# Redesigning a minibinder for a Chloroflexota nucleotidyltransferase

The target was a nucleotidyltransferase from Chloroflexota.

Target sequence: MNNPTKQALTLDDLRGLRGQILAIVARNKAEDVRVFGSVARGEATPESDVDFLVTFQPGASLYDLSGLVLDLKELLGCDVNVVSDHPGLRERFRRRIMRDAVPL

Starting binder: SDSLKKELRFIDDFAKELIKESPEKRQQIADILINYMKQFLYMATDDDKILEKYEKRLEKMEEEAEKIKDPKKLIEKLKEIKDFILDAISKIEQ

The two are predicted to dock like this:
């Protein structure tokens, strides 16, 4: 029985899926997608989550957050974290994210 | 703040819809909600030692949540995690 080894996703892999990722982001009422964390730094392992920073449109809800995470997880085949860029996000936390964050 | 309380109050309403999901999807959504709530803890402080202390306590609660199969008990655990995070933020901001 083959036990396939999951490969680490790269930023290039995500950019190859850009159209599909942007469609998922838009249908879940979000925009301004950035990748941060280990994938953005080129340090991802097969066990790494993929970290996205997005801006949700006015009127978005927790349904949109959960839908976005679940849809991205299904597309990418790995765990996904989504951070919402909004006025309540502390400046220091935002700075940590933006240090690594790159546009998709 | 009022923004935080509004965000976390919607978890109570959203939790009712969680009962309707399959057991696997219910757990996935619970994990998403827990991670979302934890972002508010990250917003409360830059102190890595304080964050590590609260994250260790949260890790145990998250492990407990992963084992809960009863939807109503899972919802109660999510509310417990919410209350823990709100209490932690209150103590940090004092």
């Amino acid at each position: 029985m083959n036990n396939p080894t999951k490969q680490a996703l790269t930023l290039d892999d995500l950019r190859g899926l850009r159209g599909q990722i942007l469609a998922i982001v838009a249908r879940n009422k979000a925009e301004d997608v950035r990748v941060f964390g280990s994938v953005a730094r080129g340090e991802a392992t097969p066990e790494s989550d993929v970290d996205f920073l997005v801006t949700f449109q006015p009127g978005a809800s927790l349904y949109d957050l959960s839908g976005l995470v679940l849809d991205l997880k299904e597309l990418l085949g790995c765990d996904v974290n989504v951070v919402s860029d909004h006025p309540g996000l502390r400046e220091r936390f935002r700075r940590r994210i933006m240090r690594d964050a790159v546009p998709l | 703040s009022d923004s935080l309380k509004k965000e976390l109050r919607f978890i109570d309403d959203f939790a009712k819809e969680l009962i309707k999901e399959s057991p696997e999807k219910r757990q996935q959504i619970a994990d998403i909600l827990i991670n979302y709530m934890k972002q508010f803890l990250y917003m409360a402080t830059d102190d890595d030692k304080i964050l590590e202390k609260y994250e260790k306590r949260l890790e145990k609660m998250e492990e407990e949540a992963e084992k809960i199969k009863d939807p109503k008990k899972l919802i109660e655990k999510l509310k417990e995690i919410k209350d823990f995070i709100l209490d932690a933020i209150s103590k940090i901001e004092q």

Every structure and outcome here reflects a computer model's view of the interface, and none was measured in a laboratory.

Trial 1. Phe10Gln, Asp13Glu and Ile32Val together greatly improved predicted binding over the starting design. In the binder's first helix, Phe10 had rested against target Leu62, which Gln10 only grazed, and position 13 had no lasting contact before or after. In the second helix, the smaller Val32 kept isoleucine's contacts with target Ser66, Val69 and Leu70. Binder Gln39 also gained a hydrogen bond to target Asn81. No single replacement could be credited, and all were carried forward in the new parent.

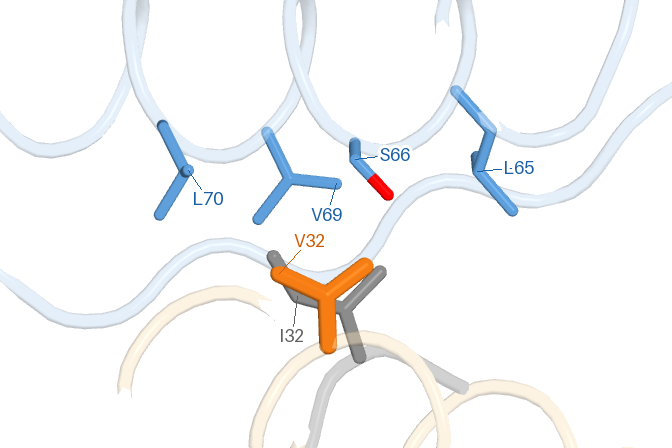
Ile32Val beside target Leu65, Ser66, Val69 and Leu70, with the old side chain gray, the new one orange and target residues blue. Throughout, dashed lines are the polar contacts of just the one model drawn; the text goes by what most predictions agree on, which may be fewer bonds.

Trial 2. With Tyr36Ala, the design ranked far lower. The tyrosine, in the second helix, had lain against target Leu62 and Leu65, and the variant could not be placed on the target with confidence. Alanine's methyl group probably covered too little of these leucines to substitute for an aromatic ring. The parent was kept.

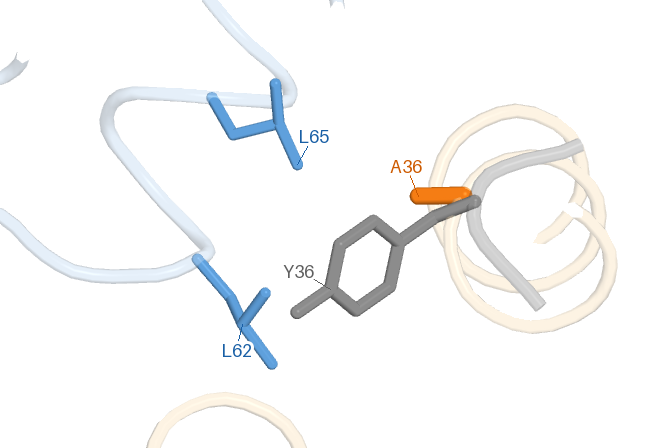
Tyr36Ala beside target Leu62 and Leu65.

Trial 3. Lys25Phe, Val32Ala and Ala44Gly, all in the second helix, sharply reduced predicted binding and were discarded. In the parent, Lys25 brushed target Leu70, Val32 nestled among target Ser66, Val69 and Leu70, and Ala44 skimmed target Arg90. No reliable binding arrangement emerged for the variant. Lost packing at position 32 or a helix loosened by glycine could have contributed, but the effects were not separated.

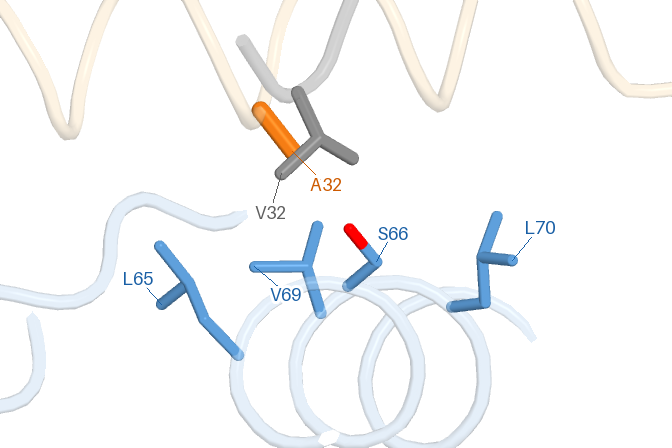
Val32Ala beside target Leu65, Ser66, Val69 and Leu70.

Trial 4. Gln39Met ranked lower than the parent, which stayed in place. From the second helix, the glutamine had hydrogen-bonded to Asn81 and the Val82 backbone in a target strand. Methionine, which lacks the amide, instead leaned on target Phe36 and Asn81. Hydrogen bonds appeared with target His86, Gly88 and Arg96, but binder Tyr36 lost target Leu62, binder Met43 lost target Leu89, and binder Asp46 lost its salt bridge to target Arg92. The strand seemed to suit a polar partner better.

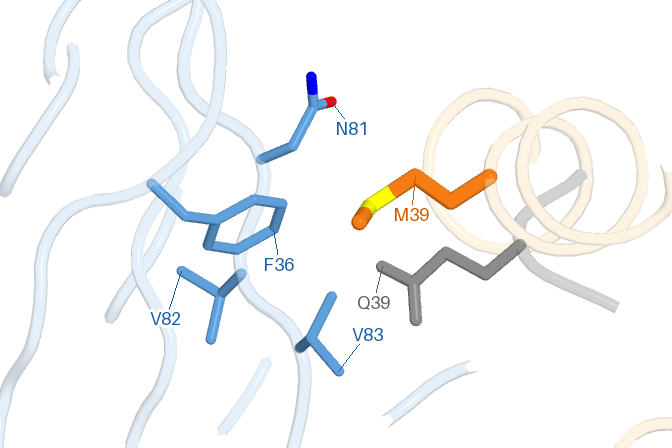
Gln39Met beside target Phe36, Asn81, Val82 and Val83.

Trial 5. Combining Phe14Asn, Glu17Thr and Tyr36Phe left predicted binding greatly reduced, and the set was dropped. Binder Phe14 had covered target Leu62 and Tyr63, Glu17 had touched target Tyr63, and Tyr36 had met target Leu62 and Leu65. The variant's position on the target was uncertain. A small polar asparagine plausibly fitted this hydrophobic patch poorly, although the other replacements may also have mattered.

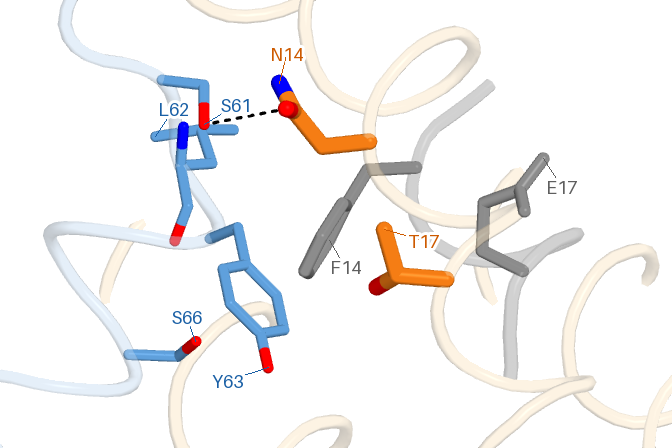
Phe14Asn and Glu17Thr beside target Ser61, Leu62, Tyr63 and Ser66.

Trial 6. On its own, Phe14Gly ranked far below the parent and was not kept. Glycine retained none of the ring's packing against target Leu62 and Tyr63. Binder Ile11 settled against target Leu62, while binder Gln39 lost its hydrogen bond to target Asn81. Removing the ring probably left the patch underfilled, and glycine may also have weakened the first helix.

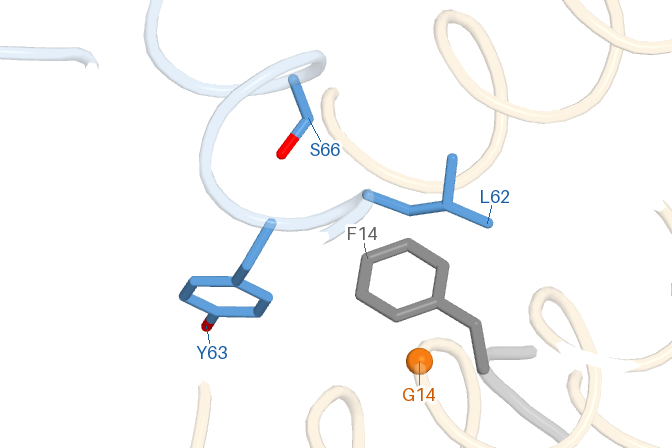
Phe14Gly beside target Leu62, Tyr63 and Ser66.

Trial 7. Phe40Lys improved predicted binding and became part of the parent. Neither side chain at this second-helix position made a persistent contact with the target, so the contacts did not explain the gain. Exchanging a hydrophobic ring for a charged chain may have acted through the binder's own structure or surface.

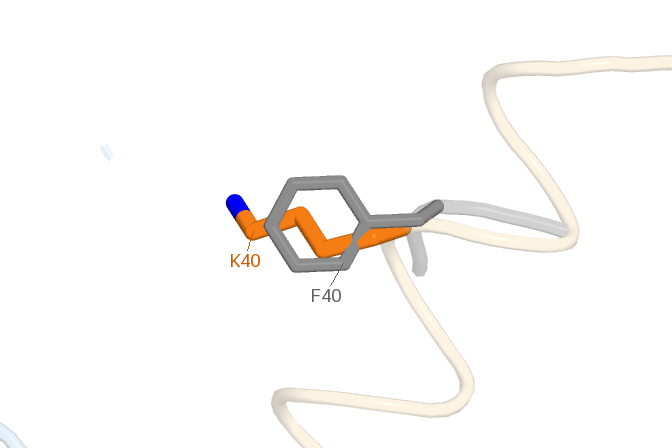
Phe40Lys, with no target residue near enough to be drawn.

Trial 8. After Phe14Met, predicted binding was much reduced, so phenylalanine stayed. Methionine reached the same target residues, Leu62 and Tyr63, leaving no lost partner to account for the drop. A flat, rigid ring may have fitted this surface more closely than a flexible hydrophobic chain could.

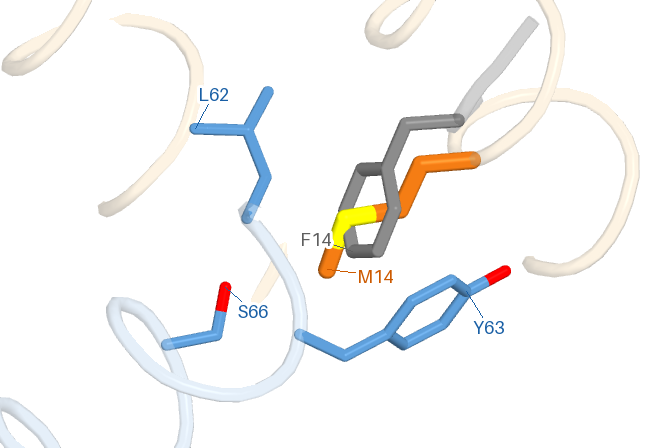
Phe14Met beside target Leu62, Tyr63 and Ser66.

Trial 9. Glu93Arg sent the design far lower in the ranking and was set aside. The glutamate, in the binder's fourth helix, had formed a salt bridge with Arg90 in a target loop, whereas arginine found no steady partner. Reversing the charge likely cost an attraction and may have added repulsion between positive side chains.

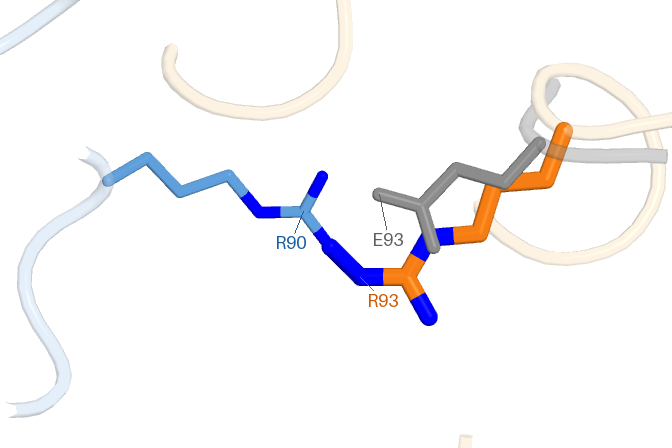
Glu93Arg beside target Arg90.

Trial 10. For Ser1Gln, predicted binding was reduced, and the parent was retained. At the binder's N-terminus, serine and glutamine alike made only glancing contact with target Arg90. The longer side chain added no interaction, and the contacts offered no reason for the decline.

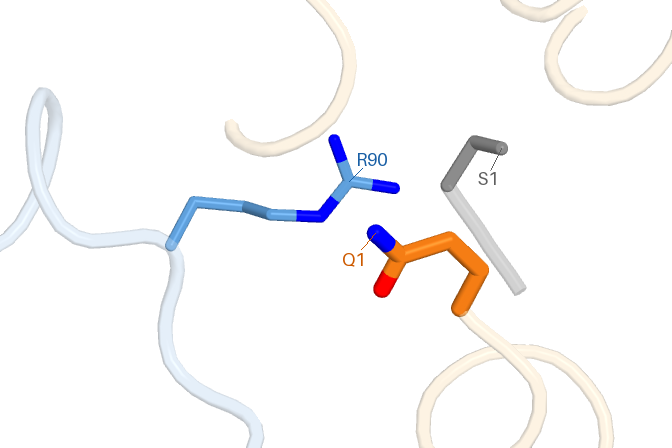
Ser1Gln beside target Arg90.

Trial 11. Ile11Leu ranked much lower and was not adopted. In the first helix, isoleucine had only grazed target Leu62, while leucine pressed against it. More contact therefore did not mean a better prediction. Isoleucine's particular shape may have helped position the helix, though the contacts did not show this.

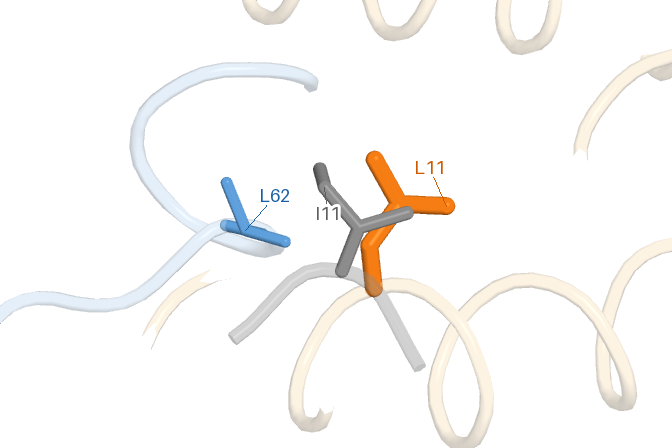
Ile11Leu beside target Leu62.

Trial 12. Lys79Ile ranked higher, and this design became the parent. Position 79, in the fourth helix, had no stable contact with the target as either residue. Elsewhere, binder Ile29 gained packing against target Tyr63. The benefit was presumably indirect, perhaps through a small shift in how the binder's helices sat together.

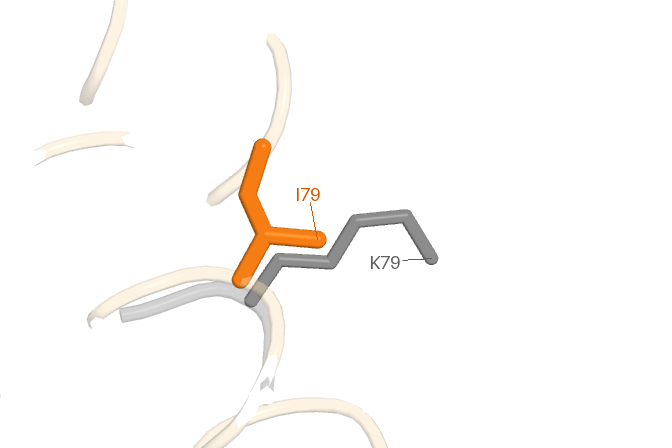
Lys79Ile, with no target residue near enough to be drawn.

Trial 13. Ser1Trp, Phe14Val and Gln28Tyr together greatly reduced predicted binding, and none was kept. Binder Ser1 had skimmed target Arg90, Phe14 had covered target Leu62 and Tyr63, and Gln28, in the second helix, had rested on target Leu70. The variant lacked a dependable modelled placement. Earlier results made the loss of Phe14 a likely contributor, but the effect of Tyr28 remained unknown.

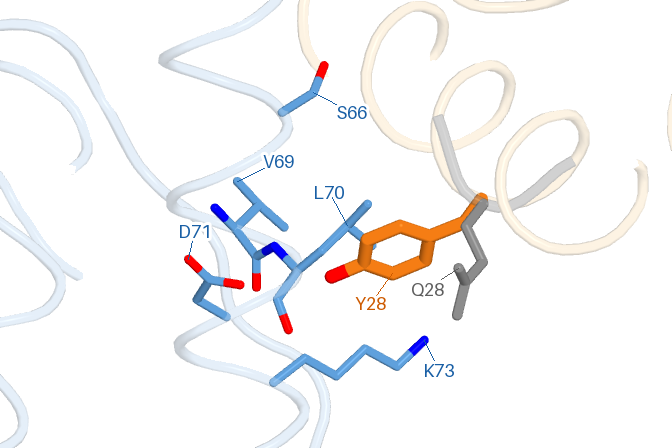
Gln28Tyr, with the variant overlaid on the parent's pose, beside target Ser66, Val69, Leu70, Asp71 and Lys73.

Trial 14. A variant carrying Glu21Ile, Gln28Arg and Asp46Ser ranked far lower, leaving the parent as it was. Binder Gln28 had touched target Leu70. In the binder's loops, Glu21 had hydrogen-bonded to target Tyr63, and Asp46 had formed salt bridges with target Arg92 and Arg96. The new complex was too uncertain to interpret. Trading away acids and adding an arginine plausibly suited this partly basic site poorly, but no replacement was isolated.

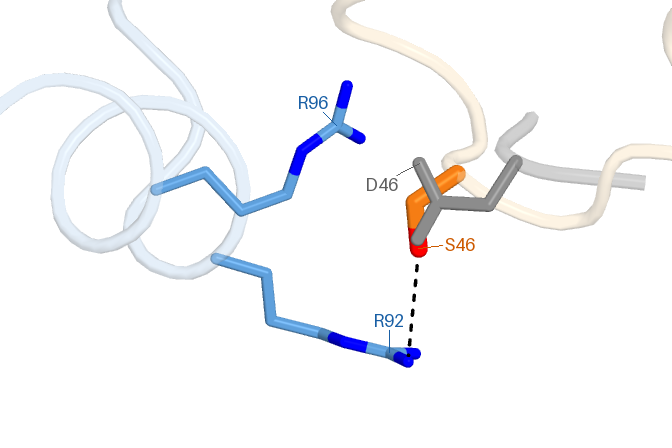
Asp46Ser beside target Arg92 and Arg96.

Trial 15. Phe14Met, now on the parent containing Ile79, again reduced predicted binding sharply and was dropped. Methionine still met target Leu62 and Tyr63, and binder Ile11 gained packing on that leucine. However, binder Ser3 lost its contact with target Gly88, and the hydrogen bonds from binder Glu7 to target His86 and binder Glu21 to target Tyr63 disappeared. These losses suggested that the ring helped seat the whole first helix.

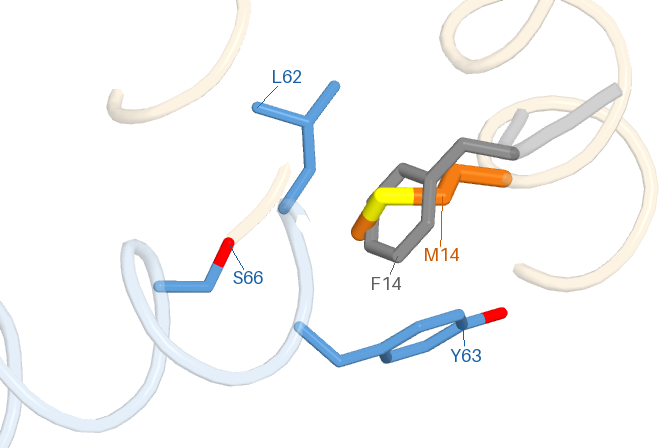
Phe14Met beside target Leu62, Tyr63 and Ser66.

Trial 16. Ser1Trp alone ranked lower than the parent and was not retained. Despite its size, tryptophan only brushed target Arg90, as serine had, so the contacts left the result unexplained. Together with the glutamine variant, it hinted that extra bulk was unhelpful at this end of the binder.

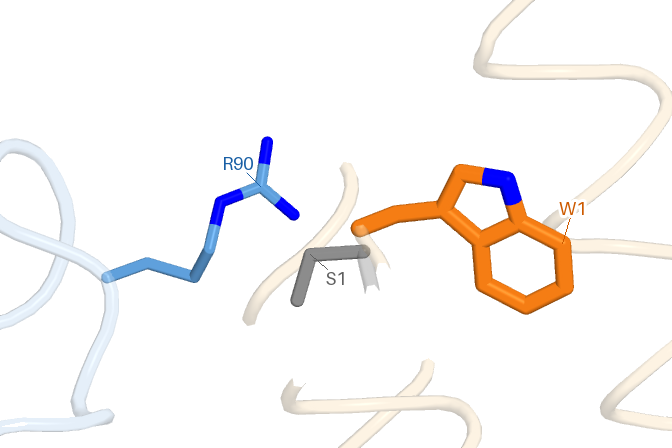
Ser1Trp beside target Arg90.

Trial 17. With Ile11Gln, predicted binding was strongly reduced, and isoleucine was kept. The faint contact with target Leu62 vanished. Binder Ser3, Glu7 and Gln10 also lost their respective contacts with target Gly88, His86 and Leu62. Since both hydrophobic leucine and polar glutamine fared poorly, isoleucine's branched shape may have mattered more than its direct contact.

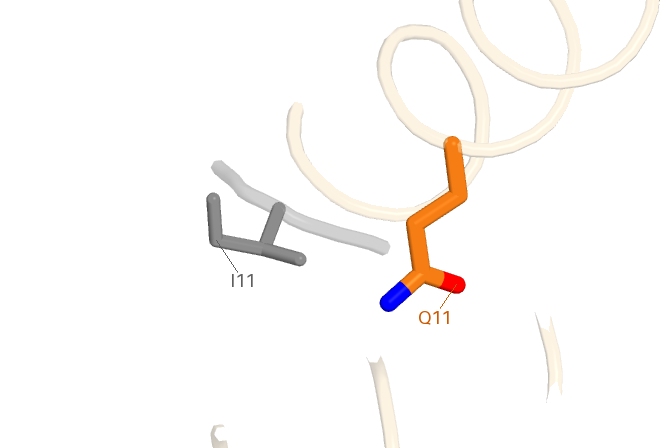
Ile11Gln, with the parent overlaid on the variant's pose and no target residue near enough to be drawn.

Trial 18. Leu4Trp ranked far lower and was discarded. Near the start of the first helix, leucine had packed against target Arg90, which tryptophan scarcely reached. The backbone of binder Ala44 gained a hydrogen bond to that arginine, but binder Ser3, Glu7 and Gln10 lost their contacts with target Gly88, His86 and Leu62. The bulky ring probably nudged the helix out of position.

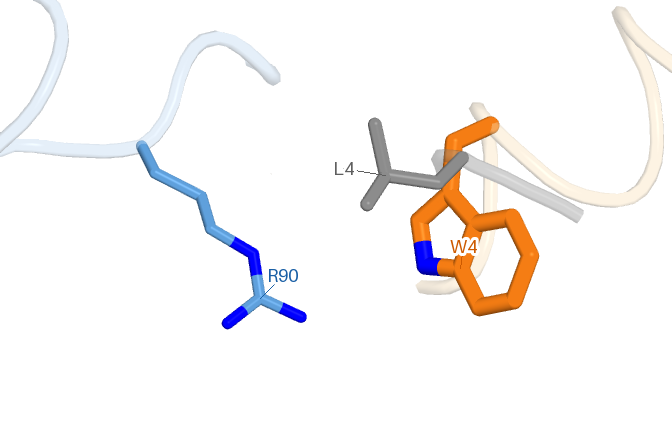
Leu4Trp beside target Arg90.

The best design overall came from trial 12 and carried Phe10Gln, Asp13Glu, Ile32Val, Phe40Lys and Lys79Ile. It ranked far higher than the starting binder, and its interface was predicted with confidence.

Final binder: SDSLKKELRQIDEFAKELIKESPEKRQQIADVLINYMKQKLYMATDDDKILEKYEKRLEKMEEEAEKIKDPKKLIEKLIEIKDFILDAISKIEQ

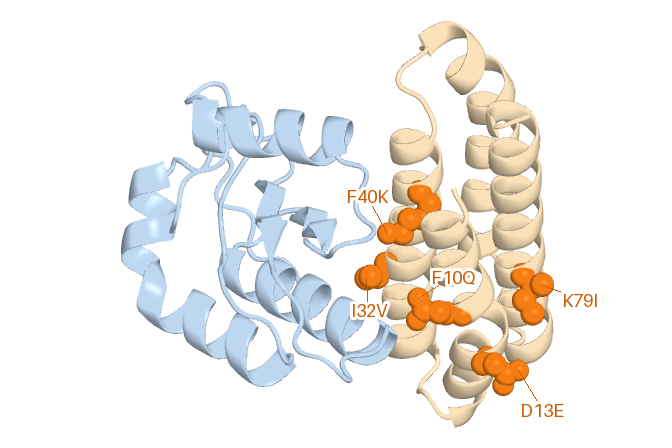
The whole final complex, with the target pale blue, the binder pale orange and side chains that differ from the start as orange spheres.

For this target, the predictions favored close hydrophobic coverage of the helix running from Leu62 to Leu70. Binder Phe14 and Tyr36 supplied aromatic rings, supported by aliphatic Ile29, Val32 and Leu33. Binder Met43 covered target Leu89 and Phe93.

Around that core, the predictions favored matched polar partners: binder Gln39's amide at the target's Asn81–Val82 strand, and an acid at binder position 93 facing target Arg90. The modelled interface also paired binder Asp46 with target Arg92 and Arg96, Glu7 with target His86, and Glu21 with target Tyr63, though these were not tested singly. Away from direct contact, binder Lys40 and Ile79 were preferred.

On the binder, the predictions argued against replacing Phe14, shrinking Tyr36 to alanine, making position 39 hydrophobic, reversing the charge at position 93, enlarging positions 1 or 4, and exchanging Ile11, even for leucine.